Q: What are the two sequences?

A: The target, a Crp/Fnr family transcriptional regulator: MRLASKEPGSREARRLLDIFERLDEADRRTLLRFAEFLAQSTGAEASVPEARAVPEPKPIPRPPDESVVKAIRRLSDTYFMLDKEPLLNETSSLMAQHVMQGRAAAEVIDELERLFREAYERLLAQGP

The starting 63-residue minibinder, our first template: MSERDRRRRLSRRALLRLLMAIVRAVVEMIFEGLDSGGDDDEDAIMRLLRRLVRAAERILDAA

A model of the two together, with the target as the first chain:
């Protein structure tokens, strides 16, 4: 990948080319196809993104005396891999409990964390 | 139940639906990252929501 005139990788590339030049045309094609397959298989180009493991949540610590708005933003960032549409109704209901019914912010945030965690766990259970 | 009582209940439900729609729109804005993202913005959003709730309560009490 990196080009360096005297590095070990440059020496290996030169040796590979020497071998390639000594092969007949059929063997050259076979080697090239195998090399292309290996290059794709090493994930240099991520051609199968859905087959990869679900990303882990970001390690964003919960601040003290957090507001509900800040918590929703933090949890959305923490669980960036989640589709947020299915969470919209319950998240809105929890916000409304805080704003309209006076439910304590800390209690609402605890339930928001559970909501997002459970959604992440469902995503993990779907598997590849 | 009098007709006046029924109209008050219908008006209360309509106002609560409006408030829920506003809360939902705010949450959507946060999910999409359309809020400014600063600490001052979160406080402003909360102050706005509280003022809307208080205004709705005054409207319902005046009816």
């Amino acid at each position: 990948m990196r080009l360096a005139s005297k590095e070990p990788g440059s020496r290996e590339a030169r040796r590979l080319l020497d071998i390639f030049e000594r092969l007949d045309e059929a063997d050259r094609r076979t080697l090239l196809r195998f090399a292309e397959f290996l290059a794709q298989s090493t994930g240099a180009e991520a051609s199968v993104p859905e087959a990869r493991a679900v990303p882990e949540p970001k390690p964003i610590p919960r601040p003290p005396d957090e507001s509900v708005v800040k918590a929703i933003r933090r949890l959305s960032d923490t669980y960036f891999m989640l589709d947020k549409e299915p969470l919209l109704n319950e998240t809105s209901s929890l916000m409304a409990q805080h704003v309209m019914q006076g439910r304590a912010a800390a209690e609402v945030i605890d339930e928001l964390e559970r909501l997002f965690r459970e959604a992440y766990e469902r995503l993990l259970a779907q598997g590849p | 139940m009098s007709e006046r009582d029924r109209r008050r209940r219908l008006s209360r439900r309509a106002l609560l639906r409006l408030l829920m729609a506003i809360v939902r729109a705010v949450v959507e804005m946060i999910f999409e990252g359309l809020d400014s993202g600063g600490d001052d913005d979160e406080d402003a959003i909360m102050r706005l929501l509280r003022r809307l709730v208080r205004a709705a309560e005054r409207i319902l009490d005046a009816a």

Q: Where is the site?

A: Two binder helices and their connecting loop meet a mostly helical target surface, including Val69 to Arg73 and Leu87 to Met100. Every structure and binding effect here is a computational prediction, not a measurement.

Q: Take histidine in place of binder Ile30, which touches target Ile72 and Arg73, and leucine in place of Glu42, which touches target Val69 and Lys70. Is binding up, down or flat?

A: Sharply down, by prediction. No reliable pose emerges. A bulky polar ring may fit poorly against Ile72, but this variant cannot separate the mutations.

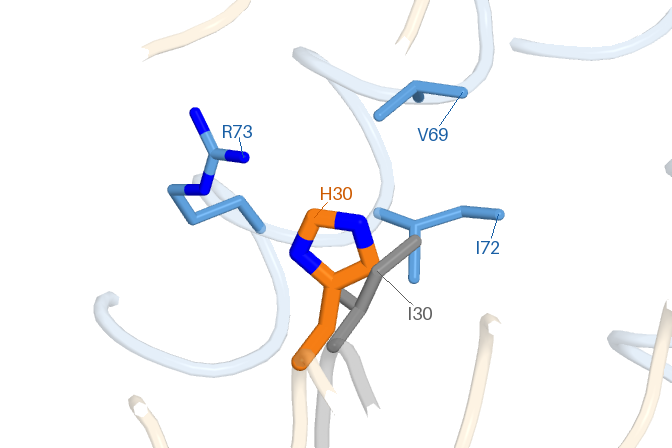
Histidine in place of Ile30, overlaid on the template's pose near Val69, Ile72 and Arg73, with old side chains gray, new ones orange and target residues blue. These views use one predicted model apiece and draw its polar contacts as dashes; the text follows the consensus of the predictions, so the two can differ.

Q: Arginine in place of Leu19 and alanine in place of Val53 alter two contacts with target Met100; Val53 also touches Val99. Is this a poorer binder?

A: Yes, it is predicted to be poorer. Arg19 still reaches Met100, but Ala53 loses steady contact. Lost nonpolar packing, or a charge beside it, may be responsible.

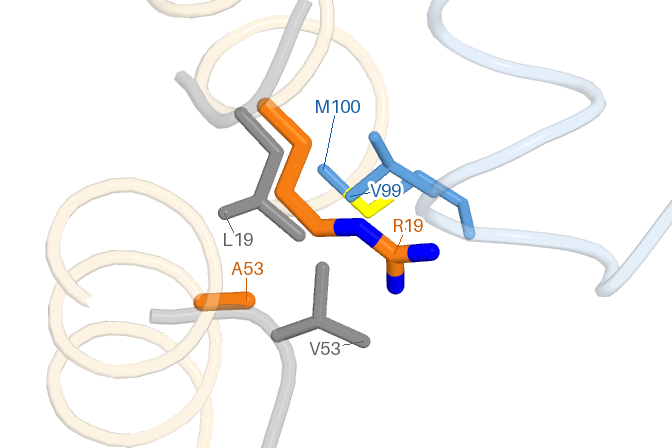
Alanine in place of Val53 and arginine in place of Leu19, by target Val99 and Met100.

Q: Should I expect a boost from glutamine in place of Leu19, beside target Met100, and glycine in place of Glu42, beside target Val69 and Lys70?

A: No, expect little change. Gln19 keeps its contact, while Gly42 only grazes target Val69 and Arg73. Neither original side chain seems essential.

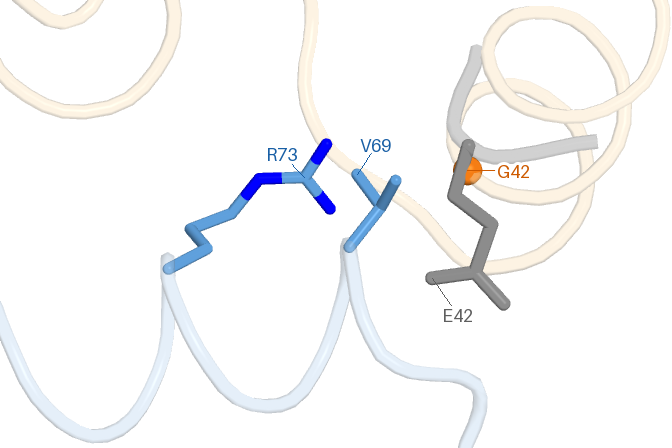
Glycine in place of Glu42, by target Val69 and Arg73.

Q: Arg24 touches target Leu88 and hydrogen-bonds to Asn89. True or false: histidine there, with aspartate in place of Glu42, weakens binding.

A: False; predicted binding barely shifts. His24 keeps both contacts and adds target Ser92. Asp42 retains its neighbours and forms a salt bridge with target Arg73. Preserved contacts probably explain the tie.

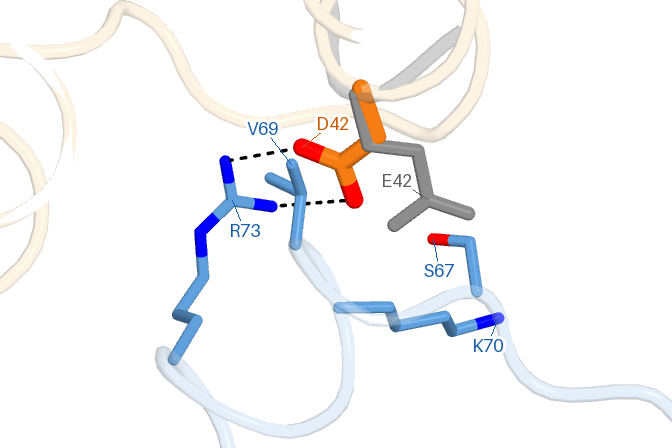
Aspartate in place of Glu42, by target Val69, Lys70 and Arg73.

Q: Glu28 touches target Leu88, and Phe31 nestles among target Ile72, Lys84, Leu88, Thr91 and Phe116. Is the binder improved by alanine in place of each, plus glutamine in place of Glu42?

A: It appears not; predicted binding worsens. Ala28 and Gln42 keep their contacts, but Ala31 hardly reaches the target. The emptied pocket is the likeliest cause.

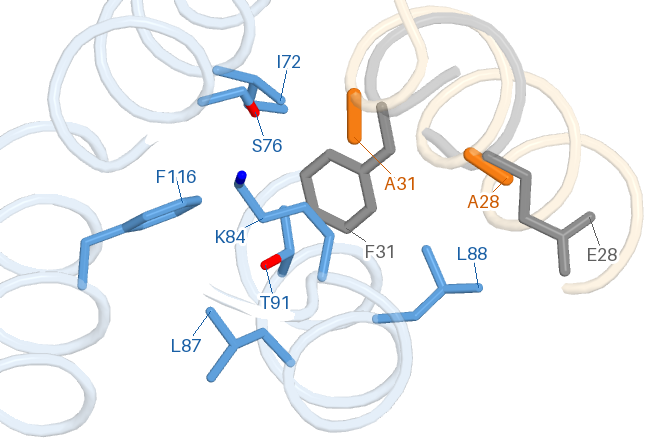
Alanine in place of Phe31 and Glu28, by target Ile72, Leu88, Thr91 and Phe116.

Q: Asp35 and Asp39 form salt bridges with target Arg73 and Lys70, respectively. With glutamine in place of Asp35 and tryptophan in place of Asp39, is binding up, down or flat?

A: Flat, as modelled. Both bridges disappear, and Trp39 finds no steady partner. Surface charge pairs compete with water, so these may contribute little.

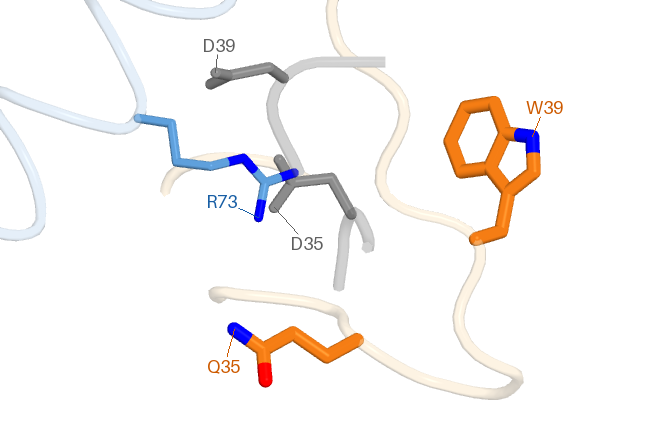
Glutamine in place of Asp35 and tryptophan in place of Asp39, with target Arg73.

Q: Val23 rests on target Ser92 and Met95, and Leu49 on target Val99. Do tyrosine in place of Val23 and phenylalanine in place of Leu49 make a poorer binder?

A: Yes, far poorer in the prediction. Tyr23 spreads across target Met95, Ala96, Val99 and Met100, while Phe49 moves to Met95. Despite the added contacts, two rings may crowd this patch.

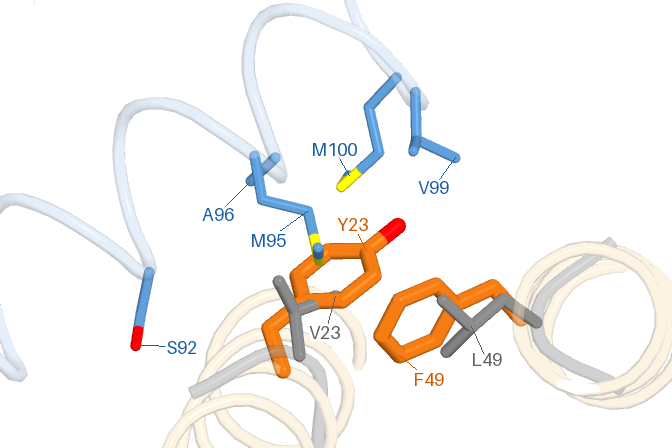
Tyrosine in place of Val23 and phenylalanine in place of Leu49, by target Met95, Ala96, Val99 and Met100.

Q: Should I expect a boost from aspartate in place of Val23, histidine in place of the pocket-filling Phe31, and glutamine in place of the salt-bridging Asp35?

A: No, expect a steep decline. The binder has no dependable pose. Gln35 is tolerated in another variant, so suspicion falls on burying polar groups at 23 and 31.

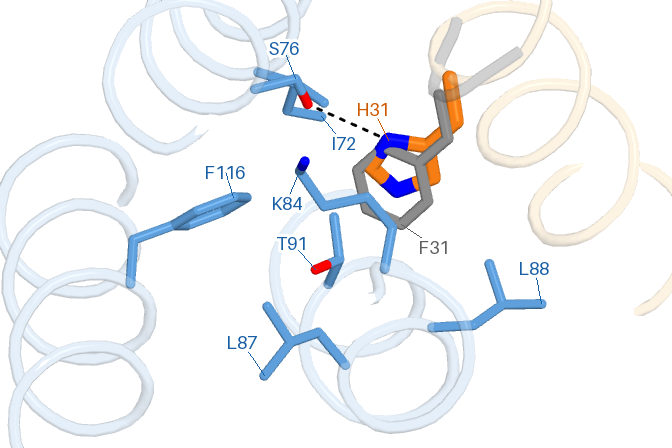
Histidine in place of Phe31, by target Ile72, Leu88, Thr91 and Phe116.

Q: Next come isoleucine in place of Arg24, lysine in place of Asp35, and tyrosine in place of Ile45. The originals contact target Leu88 and Asn89, Arg73, and Val69, respectively. True or false: binding weakens.

A: True, it is predicted to weaken. Ile24 touches Leu88 and Ser92 but cannot keep the hydrogen bond, Lys35 brings like charge near Arg73, and Tyr45 loses steady contact. Any could contribute.

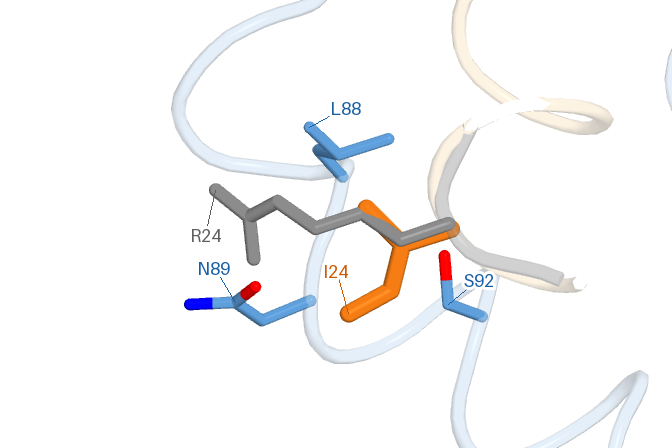
Isoleucine in place of Arg24, by target Leu88, Asn89 and Ser92.

Q: Arg4 has no steady contact, Gly37's backbone hydrogen-bonds to target Arg73, and Arg50 brushes target His98 and Val99. Is the binder improved by leucine in place of Arg4, methionine in place of Gly37 and phenylalanine in place of Arg50?

A: It appears so in the prediction, and this becomes the template. Phe50 lies against His98 and Val99, and Met37 adds packing on Arg73 while keeping the hydrogen bond. Leu4 stays uninvolved, and Asp35's salt bridge goes. Extra nonpolar contact plausibly helps, though no mutation is isolated.

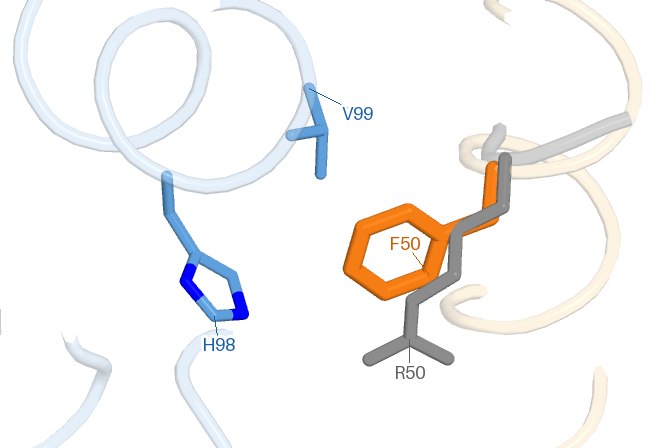
Phenylalanine in place of Arg50, by target His98 and Val99.

Q: With lysine in place of Val23, beside target Ser92 and Met95, and valine in place of Phe50, beside target His98 and Val99, is binding up, down or flat?

A: Far down, as computed. No convincing pose remains. Lysine probably brings length and charge into a snug spot, and losing the ring may compound that.

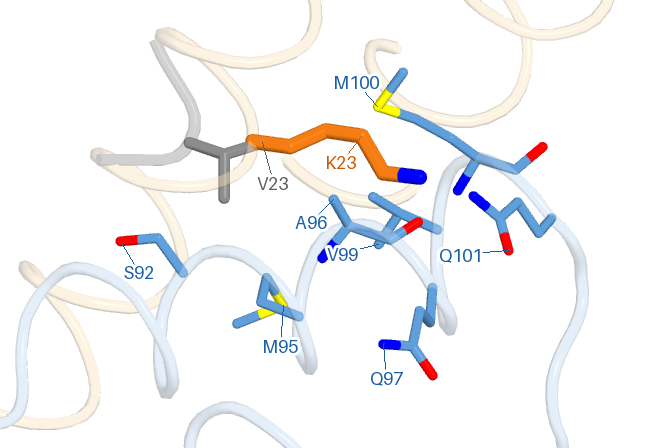
Lysine in place of Val23, overlaid on the template's pose near target Ser92, Met95 and Val99.

Q: Glu28 touches target Leu88, and Leu34 skims target Arg73. Do asparagine in place of Glu28 and valine in place of Leu34 make a poorer binder?

A: No, a predicted equivalent. Both contacts fade, suggesting they are peripheral.

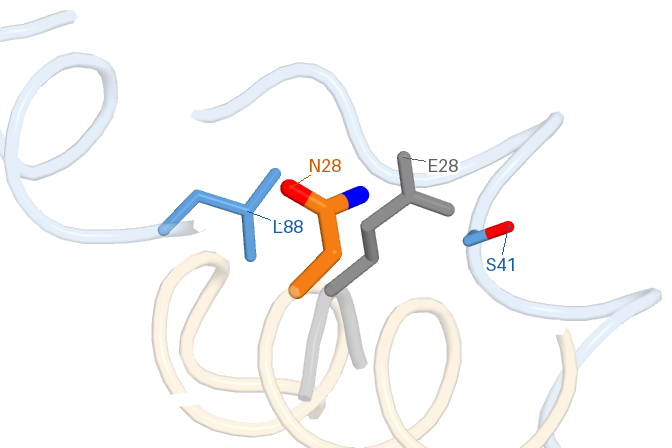
Asparagine in place of Glu28, by target Ser41 and Leu88.

Q: In this template, Glu42 touches target Val69 and forms a salt bridge with Lys70. Should I expect a boost from tryptophan there, with isoleucine in place of Val53, beside target Val99 and Met100?

A: No, expect much the same. Ile53 keeps its partners. Trp42 lies on target Val69 and Arg73, but binder Met37 loses hold of Arg73, so gains and losses may cancel.

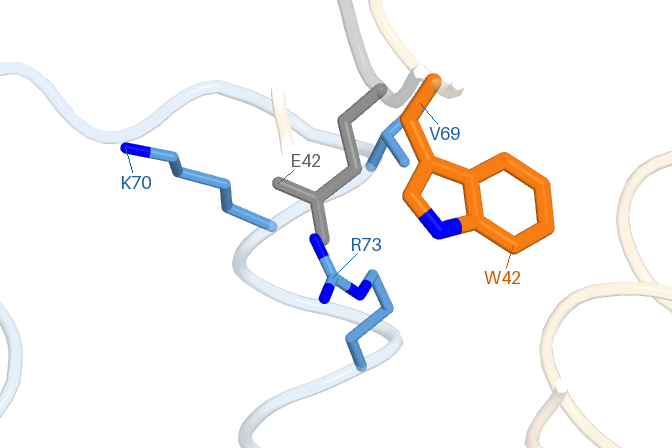
Tryptophan in place of Glu42, by target Val69, Lys70 and Arg73.

Q: True or false: tryptophan in place of Leu19, at target Met100, and glutamine in place of Val23, at target Ser92 and Met95, weaken binding.

A: True, severely, by prediction. The pose becomes uncertain. Position 23 again looks sensitive, although tryptophan's bulk could also interfere.

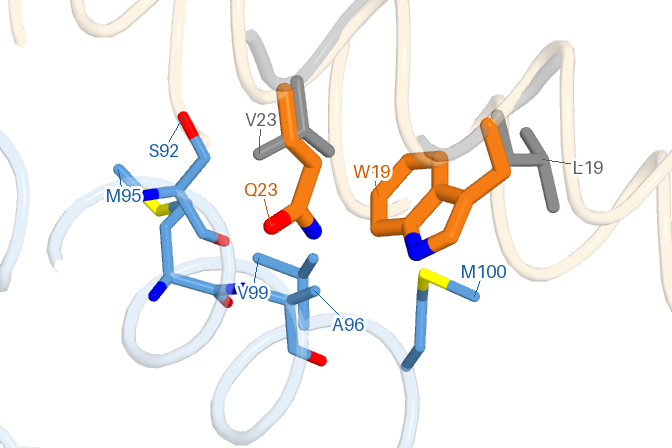
Glutamine in place of Val23 and tryptophan in place of Leu19, overlaid on the template's pose near target Ser92, Met95 and Met100.

Q: Is the binder improved by glycine in place of Leu34, which skims target Arg73, and leucine in place of Ile45, which touches target Val69?

A: It appears not; the prediction hardly moves. Both contacts persist, and leucine presumably offers much the same nonpolar surface as isoleucine.

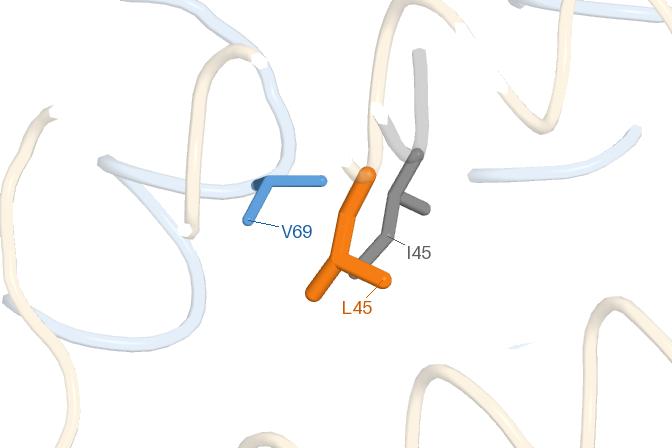
Leucine in place of Ile45, by target Val69.

Q: Ile30 now touches target Val69, Ile72 and Arg73, and Glu42 pairs with target Lys70. With threonine in place of Ile30 and leucine in place of Glu42, is binding up, down or flat?

A: Up, as modelled, so both mutations join the template. Thr30 keeps Ile72 and Arg73, while Leu42 covers Val69, Lys70 and Arg73. Binder Asp43 replaces Asp39 in bridging to Lys70. Leucine may suit the hydrocarbon stems of those charged residues. Its presence here also implicates His30 in the first variant's decline, though the templates differ.

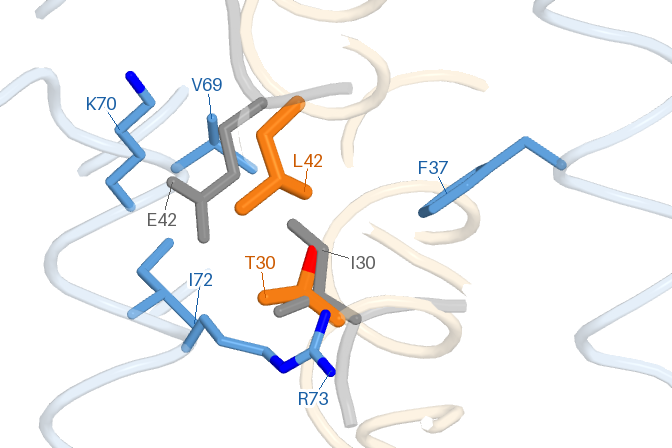
Leucine in place of Glu42 and threonine in place of Ile30, by target Val69, Lys70, Ile72 and Arg73.

Q: Consider arginine in place of Leu19, glutamine in place of Arg24 and aspartate in place of Glu28. The originals contact target Met100, Leu88 and Asn89, and Leu88, respectively. Is this a poorer binder?

A: Yes, much poorer by prediction. The pose shifts. Arg19 and Gln24 retain Met100 and Asn89, but packing on Leu88 largely vanishes, and binder Leu42 and Asp43 lose Lys70. Thinner cover over Leu88 or the charge at 19 could be responsible.

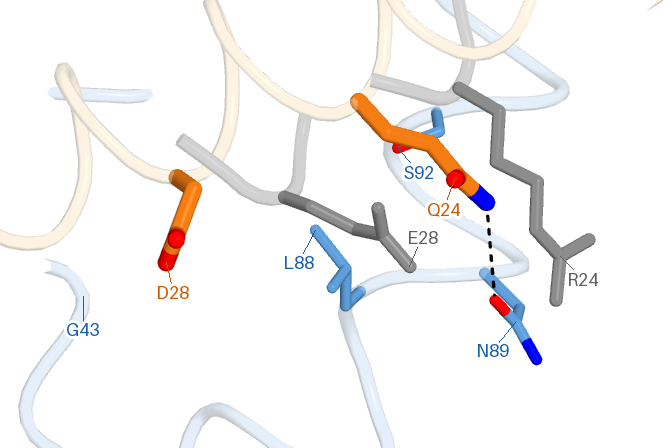
Glutamine in place of Arg24 and aspartate in place of Glu28, by target Leu88, Asn89 and Ser92.

Q: Which design is best overall?

A: The one carrying Leu4, Thr30, Met37, Leu42 and Phe50, which has a confidently modelled interface and is predicted to bind far better than the start: MSELDRRRRLSRRALLRLLMAIVRAVVEMTFEGLDSMGDDDLDAIMRLLFRLVRAAERILDAA

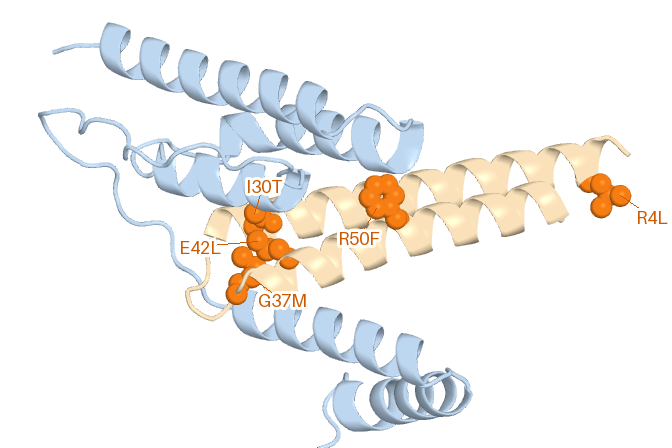
The final complex, with the target pale blue, the binder pale orange and mutated side chains as orange spheres.

Q: What does this target want from a binder?

A: The predictions favor a closely fitted nonpolar core: small Val23 against target Ser92 and Met95, aromatic Phe31 in the pocket around target Ile72, Leu88 and Phe116, and valine or isoleucine at 53 against target Val99 and Met100. They also favor Phe50 with Met37, and compact Thr30 with Leu42, though these are only seen to help in groups. Position 24 seems best able to both cover target Leu88 and hydrogen-bond to Asn89, while the salt bridges from 35 and 39 look dispensable.

With the caution that mutations always come together, the predictions argue against bulky or polar residues at 23, alanine or histidine at 31, histidine at 30, and arginine at 19.